Q: What is the target?

A: It is a bacterial recombinase, or possibly one domain of it. The site is a helical surface rich in arginine, bordered by strands and loops.

Q: Here is the target sequence: MTFGNFKAPKNTDKYYWTRHSVGKMMQYGLSAQRAIRVIRSYQRIELGVAKNTVAVMQPVSVKTDKDGKKKWSQEIWVMYQSHKVRNSKSQILNLKQTSSSSPSVATDRLKNQLFSQNQLKIISVWRYPGVSPKNNPIPSEILEEVGDMI

And here is the starting design, a 92-residue minibinder: MYYEEYYSEEYQKQVEKHNKEVKEEYKDAIKQLKKEYSKEEVEKIVKIAKKVDLELIVDVIASFLTNDDDIDDILEQYPDETVKKFKRLLSQ

Modelled complex:
């Protein structure tokens, strides 16, 4: 009631929302579903932010200029940690390569990977004015805010 | 007290910005949907969009365009009544 219409995100089997990330969502007016959409359909990913930590980005209000080049004036970023195997996609591709094989040990590992639950811990979210630089796209202010969490 | 009023006002400004972005995203999403879906399908979505949370419609269209079968993660963040209403309208 005292926080107006902000709807706190729900912790689920797939997403755990840190208190810091909820505060950032309130600061920037970002819904949980908006942040999840960035995670699901990012245009840019930054690996190696910290151990098991990545940051992903979706641009806002993309426009195409006369040369066909895409331009935007703001980005939405989400930083999260994965607590499961980070190479799940490549293991799924390896399943396709084993179509004529029947090794039970390899199949059990793939089944375990496909049915294991990965939970994403949402460390932070932010808006960036303009286009983030190619190198070191995460503002030092953000890195300082989350330093003890990652 | 003054801090609470200021904080609420700043939050409402951010909500307005978000809602404006959703409206722009909706317009772009419908434009893209028309490229891949029939007039009847698009027209049905437009009618539903008038009756439910517009952000939900943007999320649904994004899922259609990417063939993302995992939209349930997003739907879990909406009130159950909102999702139930959307599904009812879609089935009509």
């Amino acid at each position: 009631m005292t926080f107006g219409n902000f709807k706190a995100p729900k912790n689920t089997d797939k997403y755990y929302w840190t208190r810091h990330s909820v505060g950032k969502m309130m600061q920037y007016g970002l819904s949980a579903q908006r942040a999840i959409r960035v995670i699901r359909s990012y245009q840019r990913i930054e690996l190696g932010v910290a151990k098991n930590t990545v940051a992903v980005m979706q641009p806002v209000s993309v426009k195409t200029d006369k040369d066909g080049k895409k331009k935007w004036s703001q980005e939405i970023w989400v930083m999260y940690q994965s607590h499961k195997v980070r190479n799940s996609k490549s293991q799924i591709l390896n399943l396709k390569q084993t179509s004529s094989s029947s090794p039970s040990v390899a199949t059990d590992r793939l089944k375990n990977q496909l049915f294991s639950q990965n939970q994403l811990k949402i460390i932070s979210v932010w808006r960036y004015p303009g286009v983030s630089p190619k190198n070191n796209p995460i503002p030092s202010e953000i890195l300082e805010e989350v330093g003890d969490m990652i | 007290m003054y801090y609470e009023e200021y904080y609420s006002e700043e939050y409402q400004k951010q909500v307005e910005k978000h809602n404006k972005e959703v409206k722009e995203e909706y317009k772009d999403a419908i434009k893209q949907l028309k490229k891949e879906y029939s007039k009847e399908e698009v027209e049905k979505i437009v009618k539903i969009a008038k009756k439910v949370d517009l952000e939900l419609i943007v999320d649904v269209i994004a899922s259609f365009l990417t063939n993302d079968d995992d939209i349930d993660d997003i739907l879990e963040q909406y009130p159950d009544e909102t999702v139930k209403k959307f599904k009812r309208l879609l089935s009509q």

What kind of evidence is there?

A: Every structure and binding outcome here is a computational prediction, with nothing measured in an assay.

Q: With that design as the baseline, how does His18Arg + Lys23Glu + Leu54Ile + Gln77Phe fare?

A: It underperforms in silico. Binder Phe77 reaches target Pro9 and Trp17 but loses glutamine's hydrogen bond to the target's Lys10 backbone. The new Arg18 sits near target Arg34 and Arg37, where repulsion may contribute. The other substitutions lie off the interface.

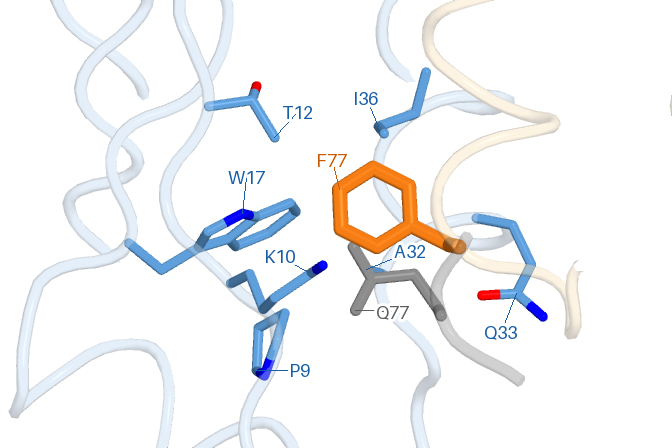
Gln77Phe, with the old side chain gray, the new one orange, and target residues including Pro9, Lys10 and Trp17 blue. These views use one predicted model apiece and draw its polar contacts as dashes; only those that persist from model to model count as bonds in the text.

Q: What about Glu55His + Glu76Gln?

A: This variant underperforms badly, with no reliable binding pose predicted. In the baseline, Glu55 on helix 3 hydrogen-bonds to target Ser31 and Gln33, while binder Glu76 rests against target Thr12. Removing two negative charges beside a positive surface may be the cost.

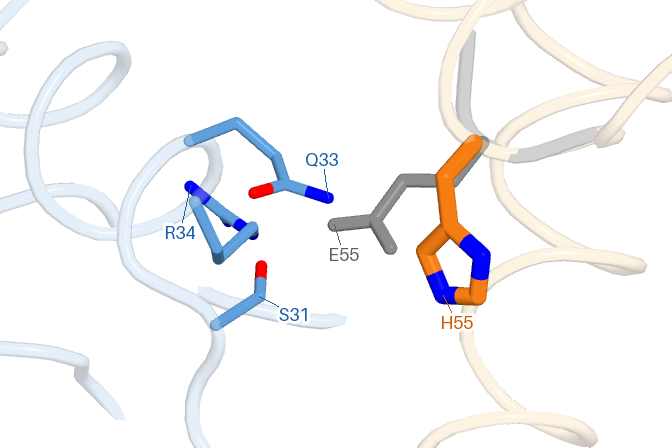
Glu55His overlaid on the baseline pose, near target Ser31, Gln33 and Arg34.

Q: And Asp70Leu + Pro79His?

A: It comes out about level, so the baseline stays. Both are loop substitutions: Leu70 lies against target Arg40, which aspartate only grazed, and position 79 still just brushes target Lys7.

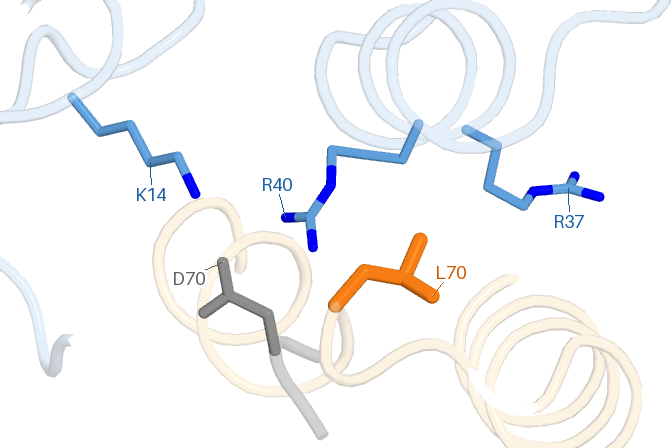
Asp70Leu beside target Lys14, Arg37 and Arg40.

Q: What does Tyr11Ile + Glu25Arg do?

A: It underperforms by a wide margin and cannot be placed with confidence. On binder helix 1, Tyr11 normally lies against target Asn5, Phe6 and Met26, and binder Glu25 forms salt bridges with target Arg34 and Arg37. Either losing the ring or reversing the charge could be responsible.

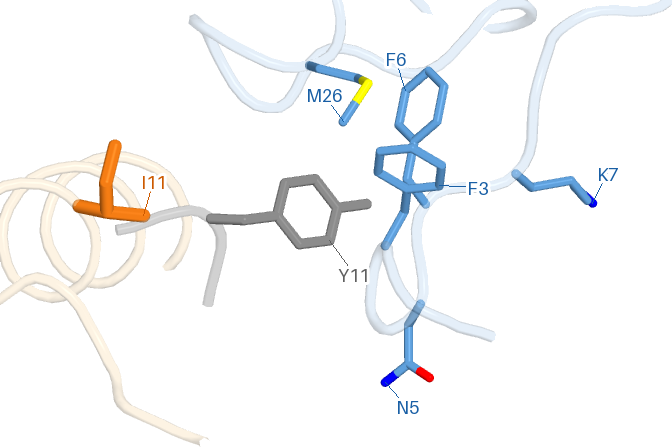
Tyr11Ile overlaid on the baseline pose, near target Asn5, Phe6 and Met26.

Q: How about Ile74Val + Tyr78Arg?

A: This pair greatly underperforms in silico, leaving the pose uncertain. Baseline Ile74 and Tyr78 touch target Ile36 and Gln33, respectively. Valine offers less nonpolar surface, and arginine may be unwelcome at an already positive site.

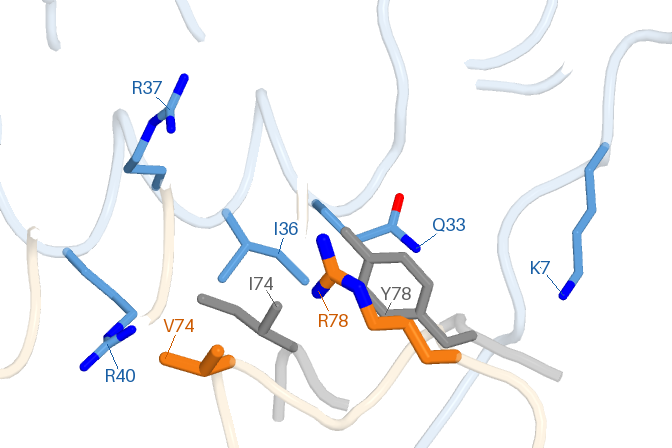
Ile74Val + Tyr78Arg with target Lys7, Gln33 and Ile36.

Q: What happens with Glu25Asp + Asp59Glu?

A: It underperforms. The longer Glu59 keeps its salt bridge to target Arg37, but the binder's shorter Asp25 bridges only to that arginine and loses target Arg34. With charge unchanged, reach seems to matter.

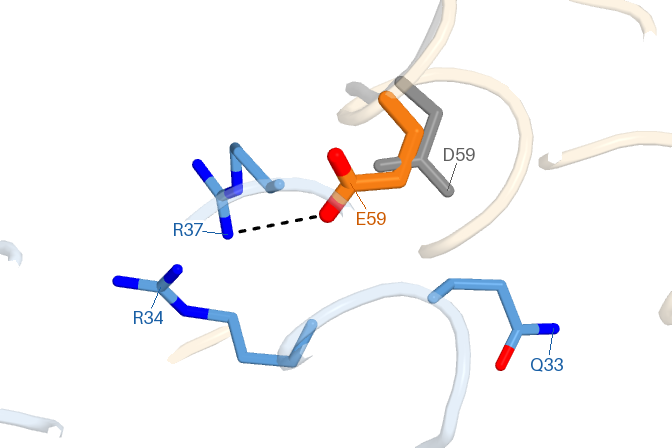
Asp59Glu beside target Gln33, Arg34 and Arg37.

Q: And Glu4Tyr + Gln14Ala?

A: It outperforms in silico and becomes the baseline. Binder Ala14 sits against target Tyr28 as glutamine did, while position 4 makes no lasting contact either way. Elsewhere, binder Gln12 meets target Phe3, and binder His18 hydrogen-bonds to the target's Gly29 backbone. A small, helix-favoring alanine may help helix 1 settle, though its effect is not isolated.

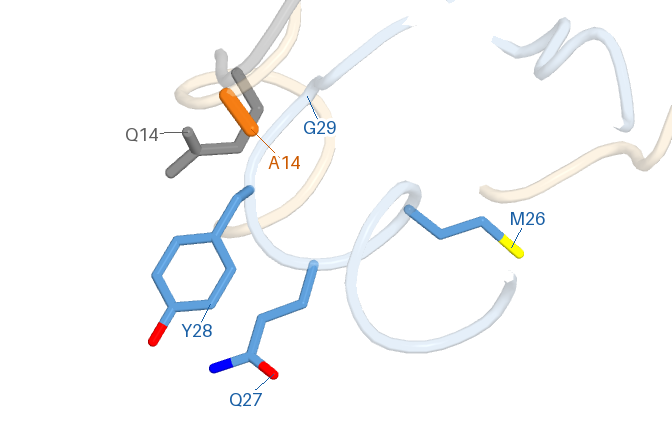
Gln14Ala near target Gln27, Tyr28 and Gly29.

Q: From there, what does Ala14Phe + Ile74Phe give?

A: It underperforms severely, and no dependable pose emerges. Binder Ala14 fits against target Tyr28, and binder Ile74 against target Ile36 and Arg40. A rigid ring may overcrowd either spot.

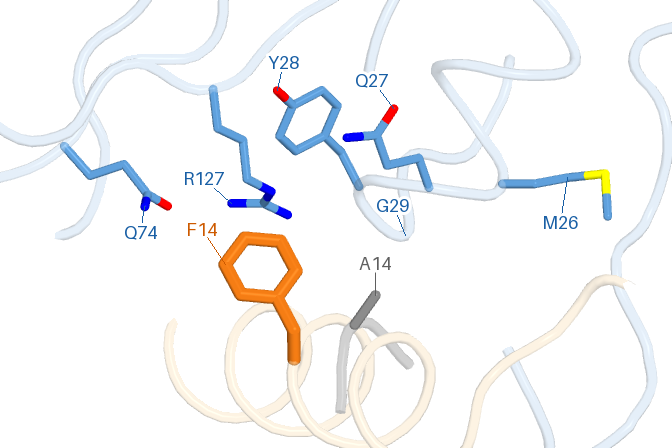
Ala14Phe overlaid on the baseline pose, near target Tyr28, Gly29 and Arg127.

Q: How does Lys23Glu + Asp53Pro + Ile74Met + Gln77Tyr compare?

A: It outperforms the baseline, and all four substitutions carry forward. On helix 4, Tyr77 keeps the hydrogen bond to the target's Lys10 backbone, nestles among target Pro9, Tyr15, Trp17 and Ile36, and adds hydrogen bonds to target Thr12 and Trp17. Tyrosine plausibly combines the packing seen with phenylalanine and the polar bonding of glutamine. Binder Met74 touches target Ile36 and Arg37, while positions 23 and 53 stay off the interface, but any of these may share the credit.

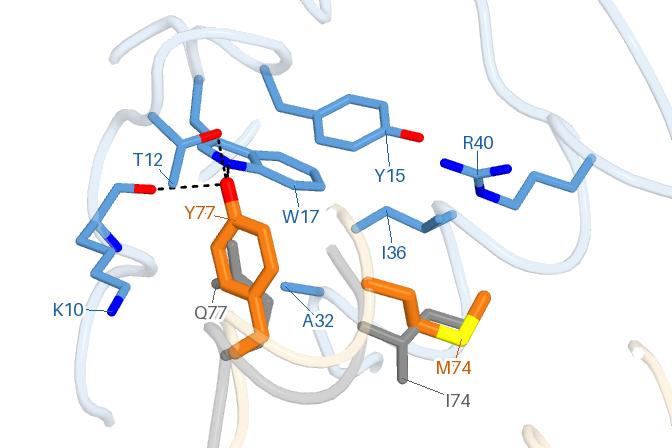
Gln77Tyr + Ile74Met among target Lys10, Thr12, Tyr15, Trp17 and Ile36.

Q: What about Ala14Tyr + Glu24Arg?

A: The variant underperforms heavily, and its pose shifts. Binder position 14 leaves target Tyr28 for target Phe6, Gly29 and Leu30, again suggesting too little room for a ring. The new Arg24 also loses glutamate's hydrogen bond to target Ser61.

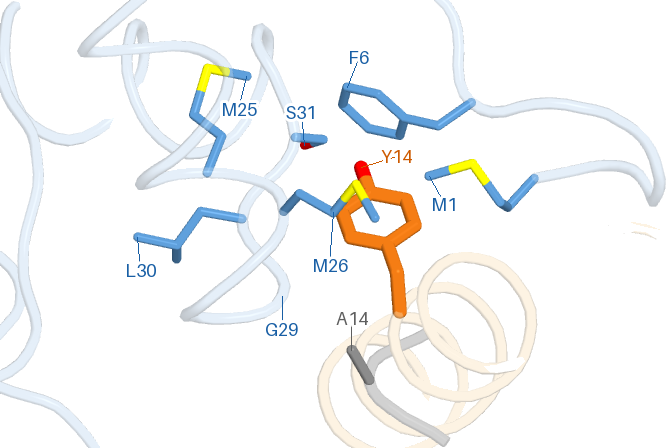
Ala14Tyr with target Phe6, Gly29 and Leu30.

Q: And Asp70Phe + Met74Ile?

A: The result is roughly a tie, and neither is kept. Binder Phe70 trades a backbone hydrogen bond with target Arg40 for packing against it. Isoleucine retains methionine's contact with target Ile36, so both seem acceptable at position 74.

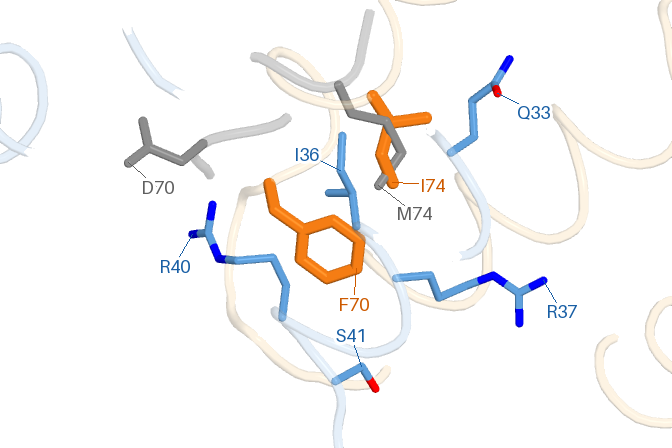
Met74Ile + Asp70Phe near target Gln33, Ile36 and Arg40.

Q: How does Glu55Ile + Asp68Asn do?

A: It underperforms sharply in silico, with a displaced pose. Isoleucine cannot make glutamate's hydrogen bond to target Ser31, and neutral asparagine gives up a salt bridge from the binder's loop to target Arg40. Either polar link may help hold the binder in position.

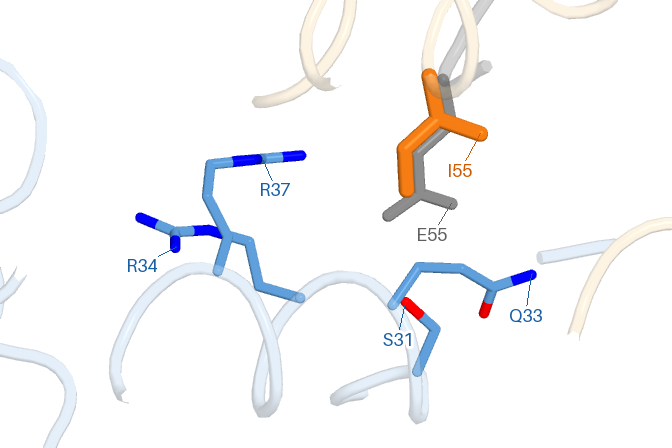
Glu55Ile beside target Ser31, Gln33 and Arg37.

Q: What comes of Glu5Trp + Glu24Lys?

A: This one also underperforms greatly, and the binder moves. Its position 5 has no lasting contact before or after, while its Lys24 loses the hydrogen bond to target Ser61. As with arginine, a positive residue at 24 may be unsuitable, though neither appears alone.

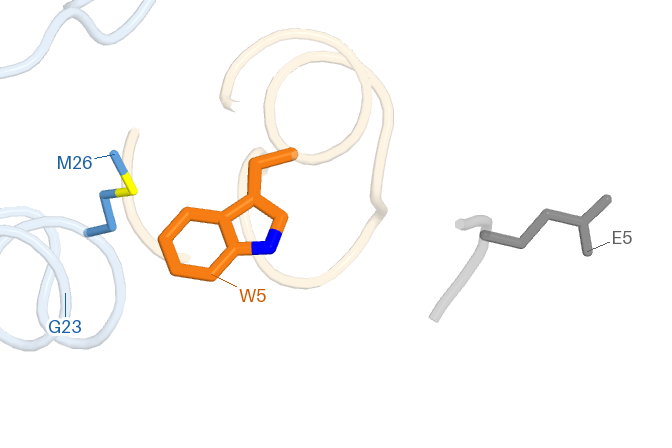
Glu5Trp, with the earlier binder overlaid on the new pose, near target Gly23 and Met26.

Q: And Tyr4Phe + Tyr77Ser?

A: It underperforms drastically, without a trustworthy pose. Binder Tyr4 only skims target Phe3, so position 77 is the likelier cause. Serine keeps a hydroxyl but lacks the ring that fills the space between target Pro9, Trp17 and Ile36.

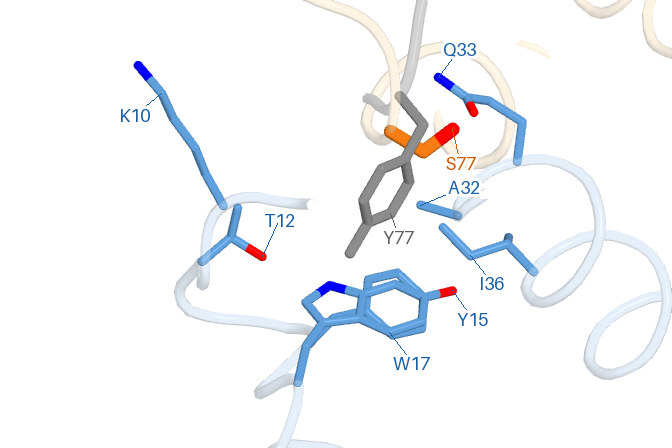
Tyr77Ser among target Thr12, Tyr15, Trp17 and Ile36.

Q: What does Val22Thr + Lys51Gln do?

A: It outperforms in silico and is the new baseline. These positions, on binder helices 1 and 2, have no persistent contact with the target before or after, so the contacts do not explain the gain.

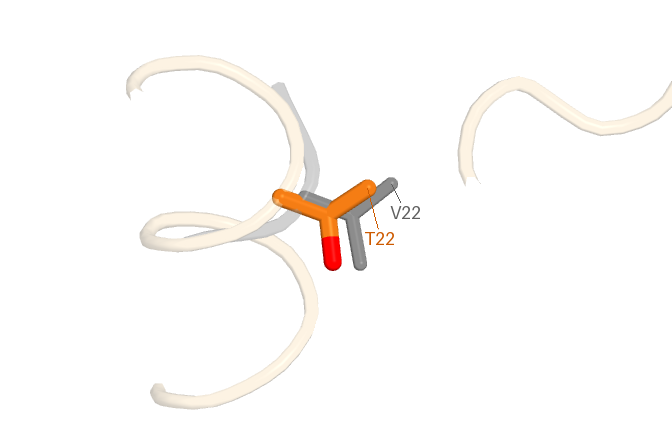
Val22Thr, with no target residue near enough to draw.

Q: How about Tyr6Leu + Glu21Gln?

A: It underperforms. Binder Gln21 still rests on target Val60, but hydrogen bonds to target Gln74 and Arg127 replace the salt bridge to that arginine. The missing charge may matter, although binder Leu6 also loses a faint contact with target Asn5.

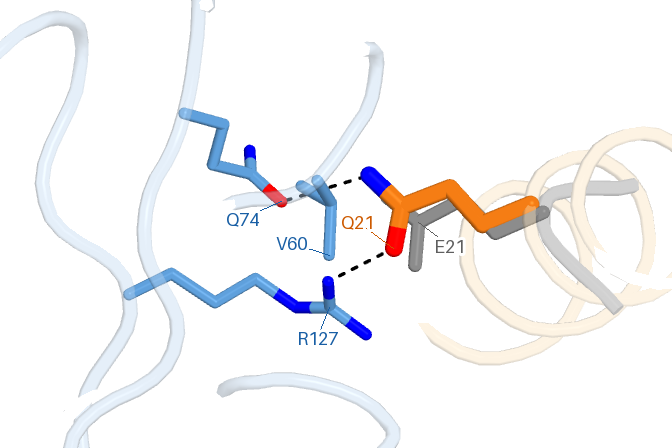
Glu21Gln beside target Val60, Gln74 and Arg127.

Q: And Val15Ala + Glu55Asp?

A: It underperforms by a large margin. Binder Asp55 forms a salt bridge with target Arg37 instead of the hydrogen bond to target Ser31, suggesting that charge cannot replace glutamate's reach. Alanine at 15 also loses a glancing contact with target Thr2.

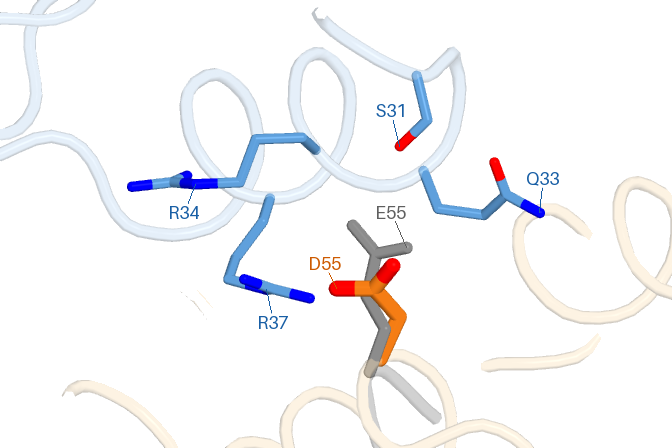
Glu55Asp near target Ser31, Arg34 and Arg37.

Q: What happens with Glu25Tyr + Glu76Thr?

A: The pair strongly underperforms in silico. Binder Thr76 preserves the backbone hydrogen bond to target Lys10, but tyrosine at 25 forfeits the salt bridges to target Arg34 and Arg37, probably the greater cost.

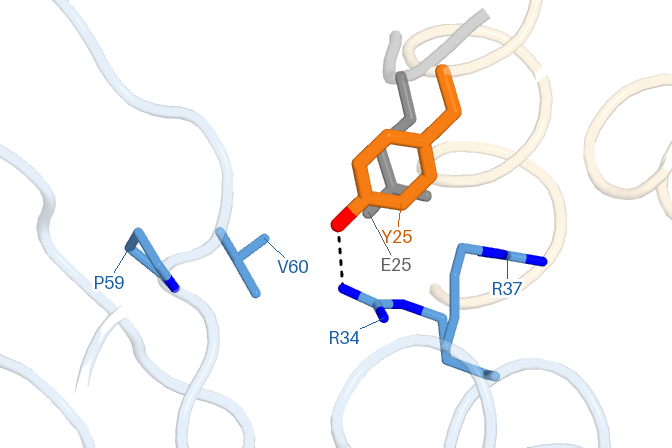
Glu25Tyr beside target Arg34, Arg37 and Val60.

Q: Which design is best overall?

A: It carries Glu4Tyr + Gln14Ala + Val22Thr + Lys23Glu + Lys51Gln + Asp53Pro + Ile74Met + Gln77Tyr. It far outperforms the start in silico, and its interface is predicted with confidence.

Its sequence is: MYYYEYYSEEYQKAVEKHNKETEEEYKDAIKQLKKEYSKEEVEKIVKIAKQVPLELIVDVIASFLTNDDDIDDMLEYYPDETVKKFKRLLSQ

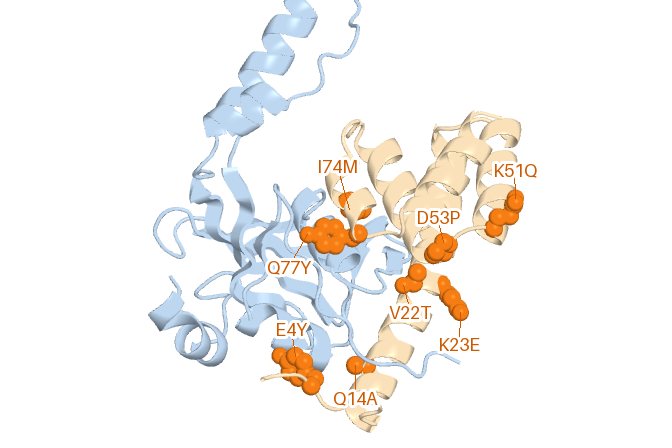
The final complex, with the target pale blue, the binder pale orange and side chains that differ from the start as orange spheres.

Q: What does this target want from a binder?

A: The predictions favor acidic side chains facing the target's arginines: binder Glu21 at target Arg127, binder Glu25 at target Arg34 and Arg37, and binder Asp59 and Asp68 at target Arg37 and Arg40, respectively. They also favor glutamates at binder positions 24 and 55, hydrogen-bonding to target Ser61 and Ser31.

For packing, they favor tyrosine at binder position 77 in the pocket by target Trp17, methionine or isoleucine at 74 against target Ile36, tyrosine at 11 by target Phe6 and Met26, and alanine at 14 against target Tyr28.

Since the substitutions come in groups, each preference is an inference. With that caution, the predictions argue against rings at binder position 14, positive charges at 18, 24 or 25, shortened or neutralized acids at 25 and 55, and a small side chain at 77.